# Mutations in an antibody Fv designed against the glutaredoxin-like protein NrdH

A leucine on a helix, flanked by other hydrophobic residues and by lysines, marks the site examined here on the putative glutaredoxin-like protein NrdH from Mycoplasmatota. All structures and binding outcomes below come from computation, and none has been measured.

Target sequence: MSVIMITKDNCPQCNKLKMFLKLALNNKYEKDILIVNRETNTKEYEELTSKYQVLTLPAMIAGDEVLTKTEPSNVVNFLEKHIGKK

Starting Fv: VH: QVQLPESGPRLVKPSETLSLTCSVSGESISNSNYFWTWIRQHPGKGLEWIGNIDHSGSTYYSPSLKTRLTISIDTSKNQFYLRLNSATAADTAVYYCARGPARKYKGSNVFLGMDVWGQGTTVTVSS VL: DIVMTQSPLSLPVTPGEPASISCRSSQSLVTSDEVQLLDWYLQKPGQSPQLLIYLGFIPASGVPDRFSGSGSGTYFTLKISRVEAEDVGVYYCMQSLQSPYTFGQGTKVEIK

Co-folded model of the target and the binder:
């Protein structure tokens, strides 16, 4: 439990990532992922995107590592590395 | 891992019933997360969806076959079945069974593709 | 019934080069929740079909990264970034938006 997903509203790629996590992965990582949305978590969003130099959305953060290429295989590898296989 | 061998008679006479069995191993057919599907492929042609069945016995049939078609499930044997009555030469095909994951999403089932297929069995309808 | 039309029907390829297959549907395959109910399958010579892509863009387990799916609405594309010899076979798109589920007519990919 320590993966942060950075999102914003009106973001087609963010919606694709959410759909992948919910449908393809059957929500199995739901409790391991904290969503920080630009519009609803503005302060946290600004702090995290500045700290980790996040330039594109969506992004996933675990420890010191940032994932910005959020294609399905990259997301699975990232979650398995930082959370584990489920 | 999960395997879905098809079995049944390879030769069926016209007007008789085409009957096939899909034997599921490595997974319980009672799993509510899956649809169990029949597909066929006519000689030299593409793929045709026949129908599917879920763990509760609910069926979905191709309208072109519906009047002759029964798909059933036996959870105690971990098998599901295809029966196609009144066979004709047009039913000659390779028959596949397949498993497809599904998810409920806002009250409807979202089908996630057929991720496991049997090896196929050829059925010839000829006198 | 939703009609699925593939193009091209035959696609000769050279190993190492990219390839692209398109699939058009007679109506939108995207739900109001932005779910794309479009699959891609490969049937290698003498084998059963195998799932490559589902929900329009998600690779199935074990599918190499060179395969990708894109598109929306009524137009979908499967791309192979660098064709390998084992990629030969017939590619099918399929819709699962509504019964009867329907396949495209297939695209035969073969080495030039």
């Amino acid at each position: 439990m320590s993966v942060i997903m950075i999102t914003k509203d009106n973001c087609p790629q963010c919606n694709k990532l959410k759909m992948f996590l919910k449908l393809a992965l059957n929500n199995k990582y739901e409790k391991d992922i904290l969503i920080v949305n630009r519009e609803t978590n503005t302060k946290e969003y600004e702090e995290l995107t500045s700290k980790y130099q996040v330039l594109t959305l969506p992004a996933m953060i675990a420890g010191d590592e940032v994932l910005t290429k959020t294609e399905p295989s990259n997301v699975v590898n990232f979650l398995e590395k930082h959370i584990g296989k489920k | 891992q999960v395997q879905l061998p098809e079995s049944g008679p390879r030769l069926v006479k016209p007007s008789e019933t085409l009957s096939l069995t899909c034997s599921v191993s490595g997974e319980s057919i009672s799993n509510s997360n899956y649809f169990w599907t029949w597909i066929r492929q006519h000689p030299g042609k593409g793929l045709e969806w026949i129908g599917n069945i879920d763990h509760s016995g609910s069926t979905y049939y191709s309208p072109s076959l519906k009047t002759r078609l029964t798909i059933s499930i036996d959870t105690s044997k971990n098998q599901f079945y295809l029966r196609l009555n009144s066979a004709t030469a047009a039913d000659t095909a390779v028959y596949y069974c397949a498993r497809g994951p599904a998810r409920k999403y806002k009250g409807s089932n979202v089908f996630l593709g057929m991720d496991v297929w049997g090896q196929g069995t050829t059925v010839t309808v000829s006198s | 019934d939703i009609v699925m039309t593939q193009s091209p029907l035959s696609l000769p390829v050279t190993p190492g080069e990219p390839a692209s297959i398109s699939c058009r549907s007679s109506q939108s395959l995207v739900t109001s929740d932005e779910v794309q109910l479009l699959d891609w399958y490969l049937q290698k010579p003498g084998q059963s079909p195998q799932l490559l892509i589902y929900l329009g863009f998600i690779p199935a387990s074990g599918v190499p990264d060179r395969f990708s799916g894109s598109g929306s609405g009524t137009y979908f594309t499967l791309k192979i970034s660098r064709v390998e010899a084992e990629d030969v076979g017939v590619y099918y798109c399929m819709q699962s938006l509504q019964s009867p589920y329907t396949f495209g007519q297939g695209t035969k990919v073969e080495i030039k």

Numbering is sequential along each chain and follows no antibody scheme. Each variant is built on the running best and compared with it, and its mutations are carried forward only if it ranks better.

## 1. Heavy-chain R103K/V110S

In CDR-H3, heavy-chain R103 lies against target L23 and N26, hydrogen bonding to N26 and to the L23 backbone. Heavy-chain V110 grazes that leucine. The variant ranks far worse, with no reliable binding pose. Lysine keeps the charge but may fail to reproduce the hydrogen bonds of the branched guanidinium group, while serine removes nonpolar surface.

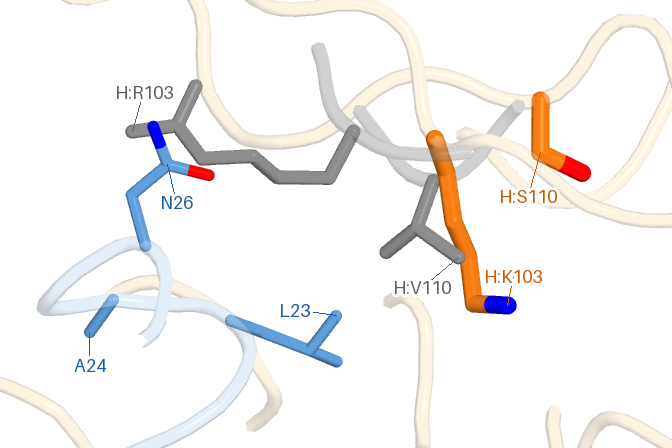
Heavy-chain R103K/V110S beside target L23, A24 and N26, with old side chains gray, new ones orange and target residues blue. These views use one predicted model apiece and draw its polar contacts as dashes; the discussion ignores those that don't recur across predictions.

## 2. Heavy-chain V110F and light-chain L55Q

Both original residues meet target L23, heavy-chain V110 lightly and light-chain L55 more fully. The pair is predicted to be severely damaging, and the complex cannot be modelled with confidence. Crowding by phenylalanine or a polar amide beside the leucine could be responsible.

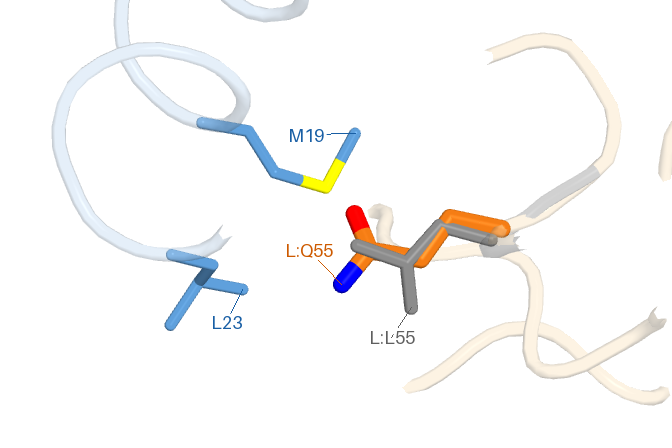
Light-chain L55Q near target M19 and L23, with the variant laid onto the earlier design's pose.

## 3. Heavy-chain Y105V and light-chain P59L

Heavy-chain Y105 rests on target K22, and light-chain P59 on target P72. These mutations are predicted to be tolerated, leaving the running best unchanged. The valine only brushes target K22 and L23, and the leucine finds no lasting contact, so neither original contact appears essential.

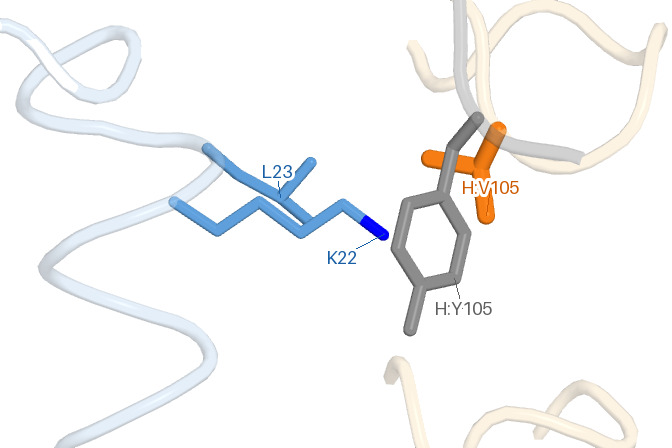
Heavy-chain Y105V with target K22 and L23.

## 4. Light-chain Q36M/P59L

Light-chain Q36, in CDR-L1, has no stable target contact, whereas light-chain P59 meets target P72. This variant ranks better and becomes the running best. The methionine just reaches target K16, and the leucine again makes no steady contact. Elsewhere, heavy-chain Y105 gains target M19 and light-chain E34 gains target P12. The loops may settle more closely on the target, although Q36M is not tested alone.

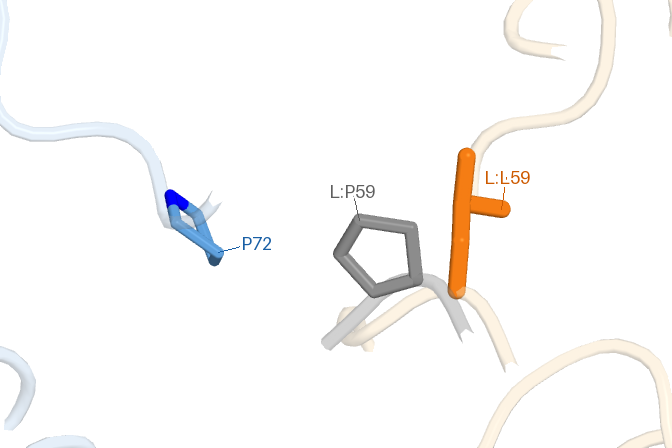
Light-chain P59L with target P72.

## 5. Heavy-chain R103I/Y105W

Heavy-chain R103 hydrogen bonds to target L23 and N26, and heavy-chain Y105 now spans target M19, K22 and L23. Replacing both is predicted to be highly damaging. No dependable pose emerges, plausibly because isoleucine cannot supply the arginine's hydrogen bonds, though tryptophan's bulk may contribute.

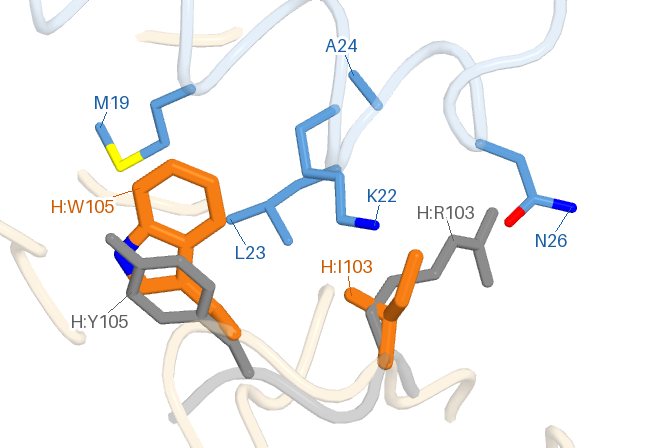
Heavy-chain R103I/Y105W with target M19, K22, L23, A24 and N26.

## 6. Heavy-chain R103Y and light-chain D33E/M36L/I58Y

Heavy-chain R103 engages target L23 and N26. Light-chain D33 skims target N15 and M19, light-chain M36 skims target K16, and light-chain I58 sits on target F20. The combination ranks far worse, and its placement is uncertain. Loss of the arginine is a likely cause, but the other changes cannot be excluded.

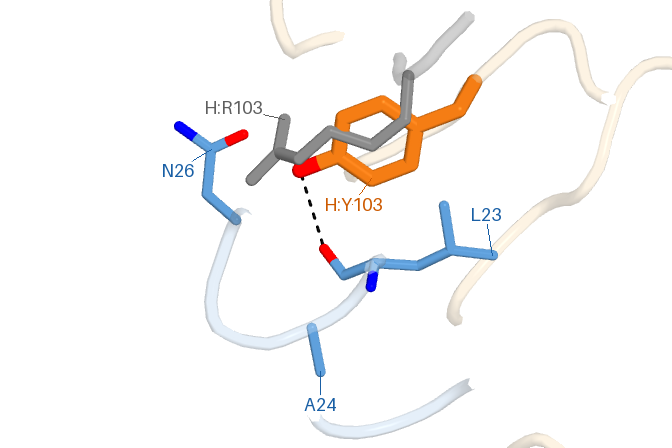
Heavy-chain R103Y with target L23, A24 and N26.

## 7. Heavy-chain Y105V and light-chain D33E/E34D/Y54R

Heavy-chain Y105 covers target M19, K22 and L23. Light-chain D33 and E34 lie by target N15, also reaching M19 and P12 respectively, and light-chain framework residue Y54 contacts target A24. The predicted damage is large, with no trustworthy pose. Since Y105V is tolerated in variant 3, suspicion falls on the light chain, perhaps on the charge introduced beside the target alanine.

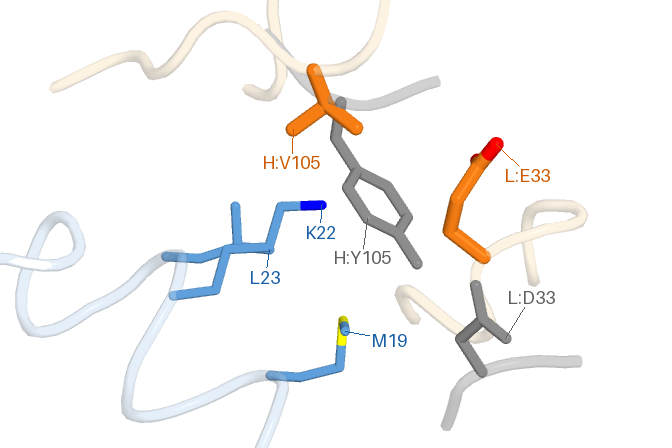
Heavy-chain Y105V and light-chain D33E with target M19, K22 and L23.

## 8. Light-chain D33Y/E34V

Light-chain D33 makes glancing contact with target N15 and M19, while light-chain E34 lies against target P12 and N15. The variant ranks far worse. The tyrosine only grazes target M19, and the valine retains only target N15. These small contact losses do not readily explain so large a drop.

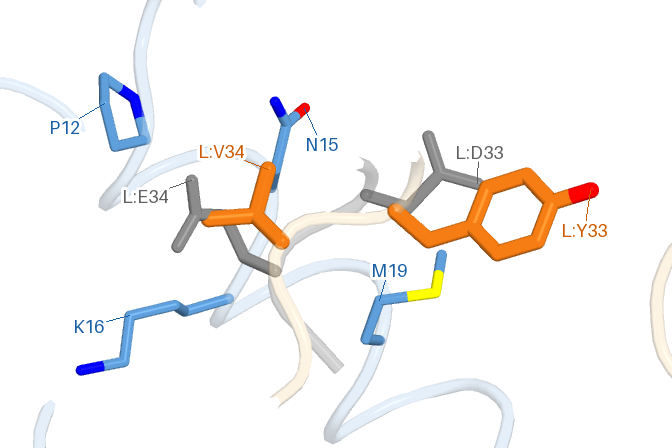
Light-chain D33Y/E34V with target P12, N15, K16 and M19.

## 9. Heavy-chain N109F and light-chain F57W

Heavy-chain N109 has no persistent target contact, and light-chain F57, in CDR-L2, touches target P72 in the running best. The pair is predicted to be advantageous and is carried forward. The tryptophan spreads across target K16, F20 and P72, where its larger ring probably covers more nonpolar surface, including the lysine's aliphatic stem. Heavy-chain F109 makes no steady contact, but an indirect contribution remains possible.

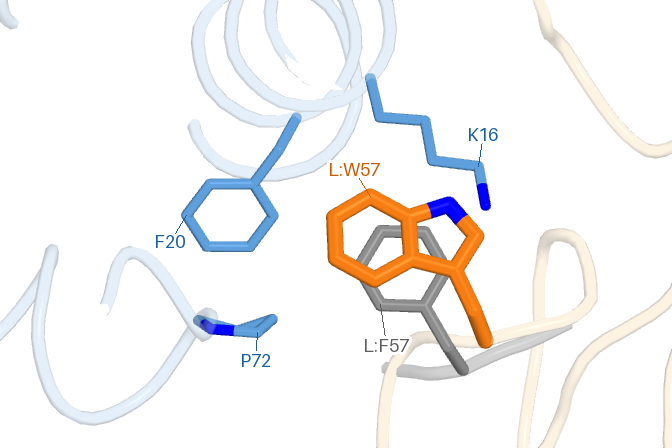
Light-chain F57W with target K16, F20 and P72.

## 10. Light-chain Y54V/W57E

Light-chain Y54 contacts target A24, and light-chain W57 covers target K16, F20 and P72. The variant ranks worse. The glutamate forms a salt bridge with target K16, but the valine loses target A24. Light-chain L55 and heavy-chain L112 leave target L23, and heavy-chain Y105 leaves target K22. Heavy-chain V110 gains target L23 and light-chain E34 gains target K16, yet these contacts and the ion pair apparently fail to replace the aromatic packing.

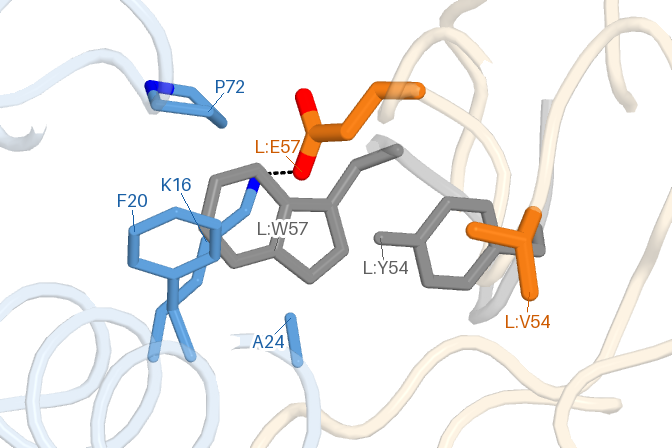
Light-chain Y54V/W57E with target K16, F20, A24 and P72.

## 11. Heavy-chain Y105R/L112M

Heavy-chain Y105 lies over target M19, K22 and L23, and heavy-chain L112 also contacts target L23. These mutations are predicted to be strongly damaging. The methionine keeps its contact, but the arginine brings a positive charge close to target K22, and light-chain E34 loses target P12. Charge repulsion is the likeliest explanation.

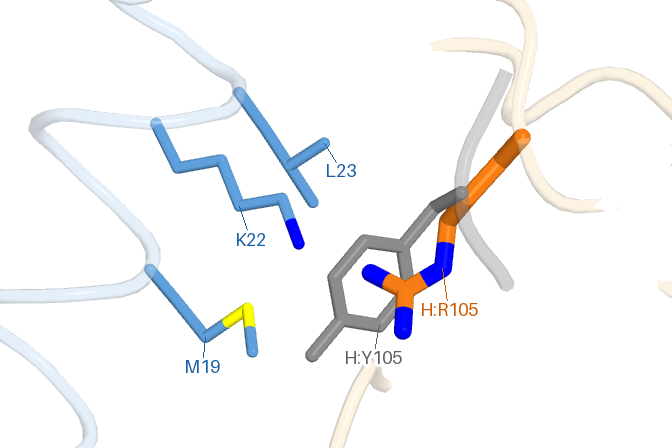
Heavy-chain Y105R with target M19, K22 and L23.

## 12. Heavy-chain Y105R and light-chain L55D

Heavy-chain Y105 and light-chain L55 both border target L23, with the tyrosine extending to target M19 and K22. The variant ranks far worse and yields no credible pose. Repulsion from the target lysine may be compounded by placing a carboxylate against a hydrophobic side chain.

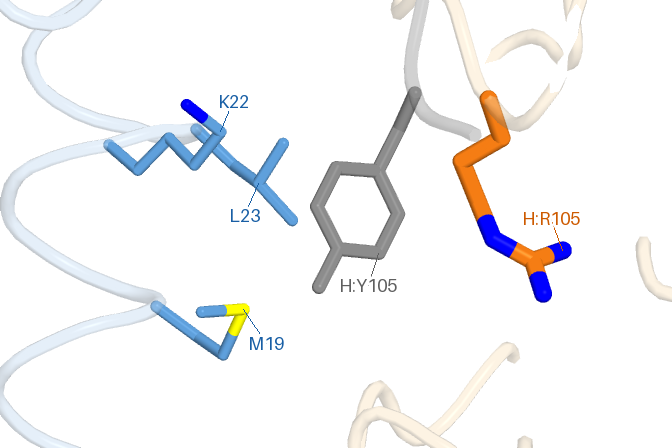
Heavy-chain Y105R near target M19, K22 and L23, with the variant laid onto the earlier design's pose.

## 13. Heavy-chain L112I and light-chain E34F

Heavy-chain L112 presses on target L23, and light-chain E34 meets target P12 and N15. Together the mutations are predicted to be damaging. The isoleucine hardly reaches target L23, and the phenylalanine keeps only target N15. Heavy-chain R103 loses its hydrogen bond to target N26, and heavy-chain Y105 loses target M19 and K22, suggesting that the altered shapes displace CDR-H3.

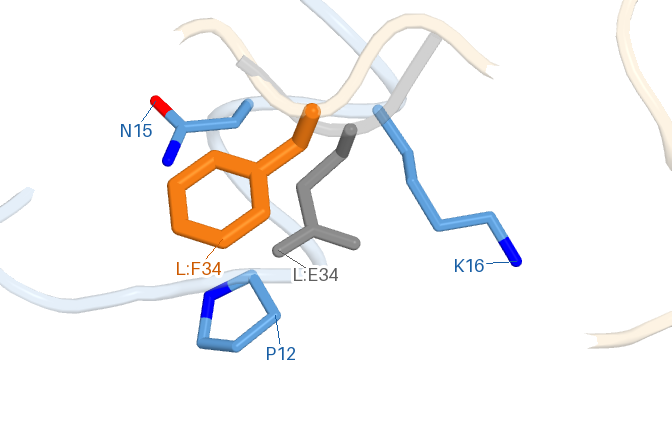
Light-chain E34F with target P12, N15 and K16.

## 14. Light-chain Y54F/I58F

Light-chain Y54 sits on target A24, and light-chain I58 on target F20 and P72. The variant ranks far worse. Both phenylalanines preserve these contacts, but heavy-chain Y105 loses target M19, heavy-chain L112 loses target L23 and light-chain E34 loses target P12. The added bulk at light-chain position 58 may prop the interface open, although the missing tyrosine hydroxyl could also matter.

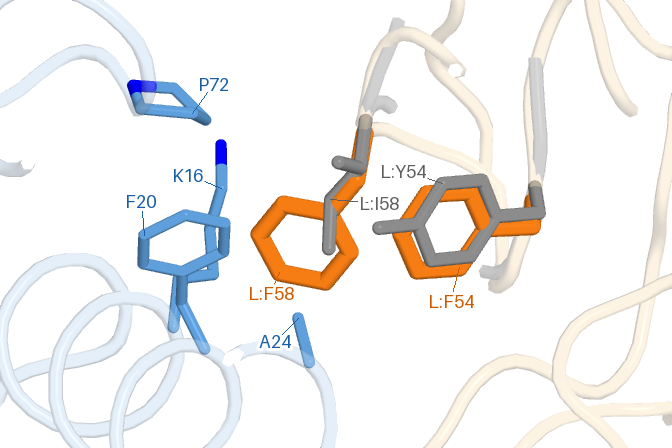
Light-chain Y54F/I58F with target K16, F20, A24 and P72.

## 15. Heavy-chain Y105F and light-chain E34G/I58V/L59P

Heavy-chain Y105 contacts target M19, K22 and L23. Light-chain E34 meets target P12 and N15, light-chain I58 meets target F20 and P72, and light-chain L59 has no lasting partner. The set ranks better and becomes the running best.

The phenylalanine and valine keep their predecessors' contacts, the restored proline regains target P72, and the glycine skims target N15 and M19. Heavy-chain V110 now packs against target L23 and light-chain M36 against target K16, while light-chain L55 loosens from target L23. Smaller side chains may allow a closer fit, but no single mutation can be credited.

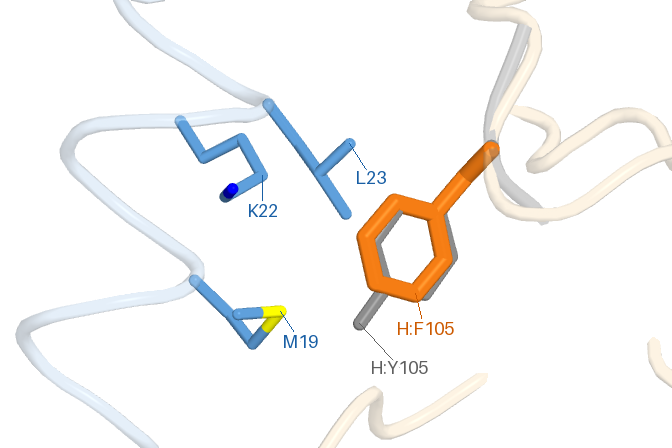
Heavy-chain Y105F with target M19, K22 and L23.

## 16. Heavy-chain R103M/F105W and light-chain L55T/V58E

Heavy-chain R103 bonds to target L23 and N26, and heavy-chain F105 covers target M19, K22 and L23. Light-chain L55 brushes target L23 and A24, and light-chain V58 contacts target F20 and P72. The changes are predicted to be severely damaging, leaving the pose unresolved. Losing the arginine's hydrogen bonds and setting a charge against target F20 are both plausible causes.

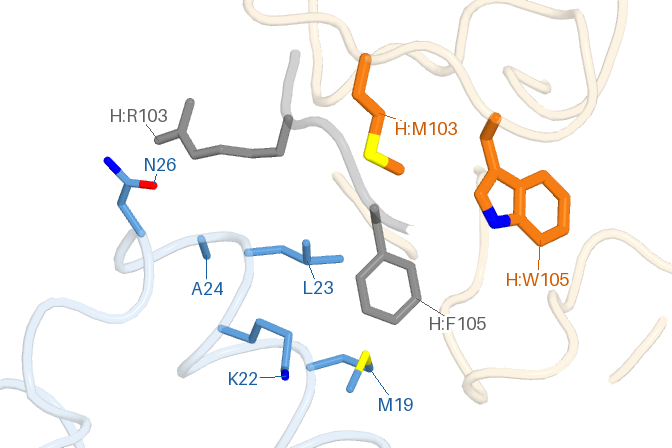
Heavy-chain R103M/F105W near target M19, K22, L23, A24 and N26, with the variant laid onto the earlier design's pose.

## 17. Heavy-chain R103T and light-chain L55H

Heavy-chain R103 hydrogen bonds to target N26 and the L23 backbone, while light-chain L55 lightly touches target L23 and A24. The variant ranks far worse, without a convincing pose. Threonine is probably too short to make the same bonds, and histidine adds polarity beside the target leucine.

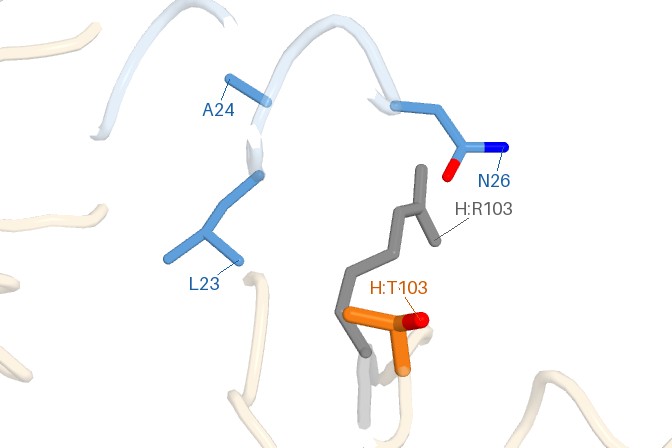
Heavy-chain R103T near target L23, A24 and N26, with the variant laid onto the earlier design's pose.

## The resulting design and the preferences of the site

The best design is variant 15, which ranks far better than the start and has a confidently predicted interface. It carries heavy-chain Y105F/N109F and light-chain E34G/Q36M/F57W/I58V.

Final Fv: VH: QVQLPESGPRLVKPSETLSLTCSVSGESISNSNYFWTWIRQHPGKGLEWIGNIDHSGSTYYSPSLKTRLTISIDTSKNQFYLRLNSATAADTAVYYCARGPARKFKGSFVFLGMDVWGQGTTVTVSS VL: DIVMTQSPLSLPVTPGEPASISCRSSQSLVTSDGVMLLDWYLQKPGQSPQLLIYLGWVPASGVPDRFSGSGSGTYFTLKISRVEAEDVGVYYCMQSLQSPYTFGQGTKVEIK

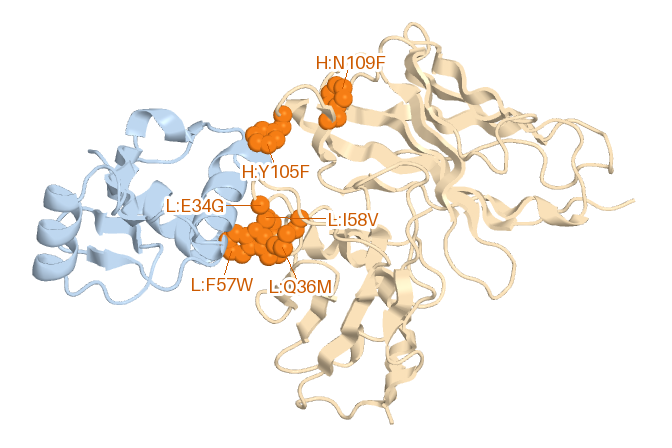
The whole final complex, with the target pale blue, the binder pale orange and side chains that differ from the start as orange spheres.

The predictions favor a nonpolar enclosure around target L23, formed by heavy-chain F105, V110 and L112 and light-chain V35, with heavy-chain R103 hydrogen bonding to the L23 backbone and target N26. Every variant replacing that arginine ranks far worse, although each also carries other mutations.

Over target K16, F20, E71 and P72, they favor the broad ring of light-chain W57, accompanied by compact light-chain V58 and P59. Light-chain M36 adds packing against target K16, and light-chain Y54 covers target A24. Light-chain position 34 accommodates glycine, so its glutamate appears dispensable.

With the caveat that all mutations are tested in combination, the predictions disfavor positive charge at heavy-chain position 105, polar residues at light-chain position 55, and aromatic or charged residues at light-chain position 58. Even at target K16, they prefer packing against the lysine to a salt bridge gained at the expense of aromatic contact.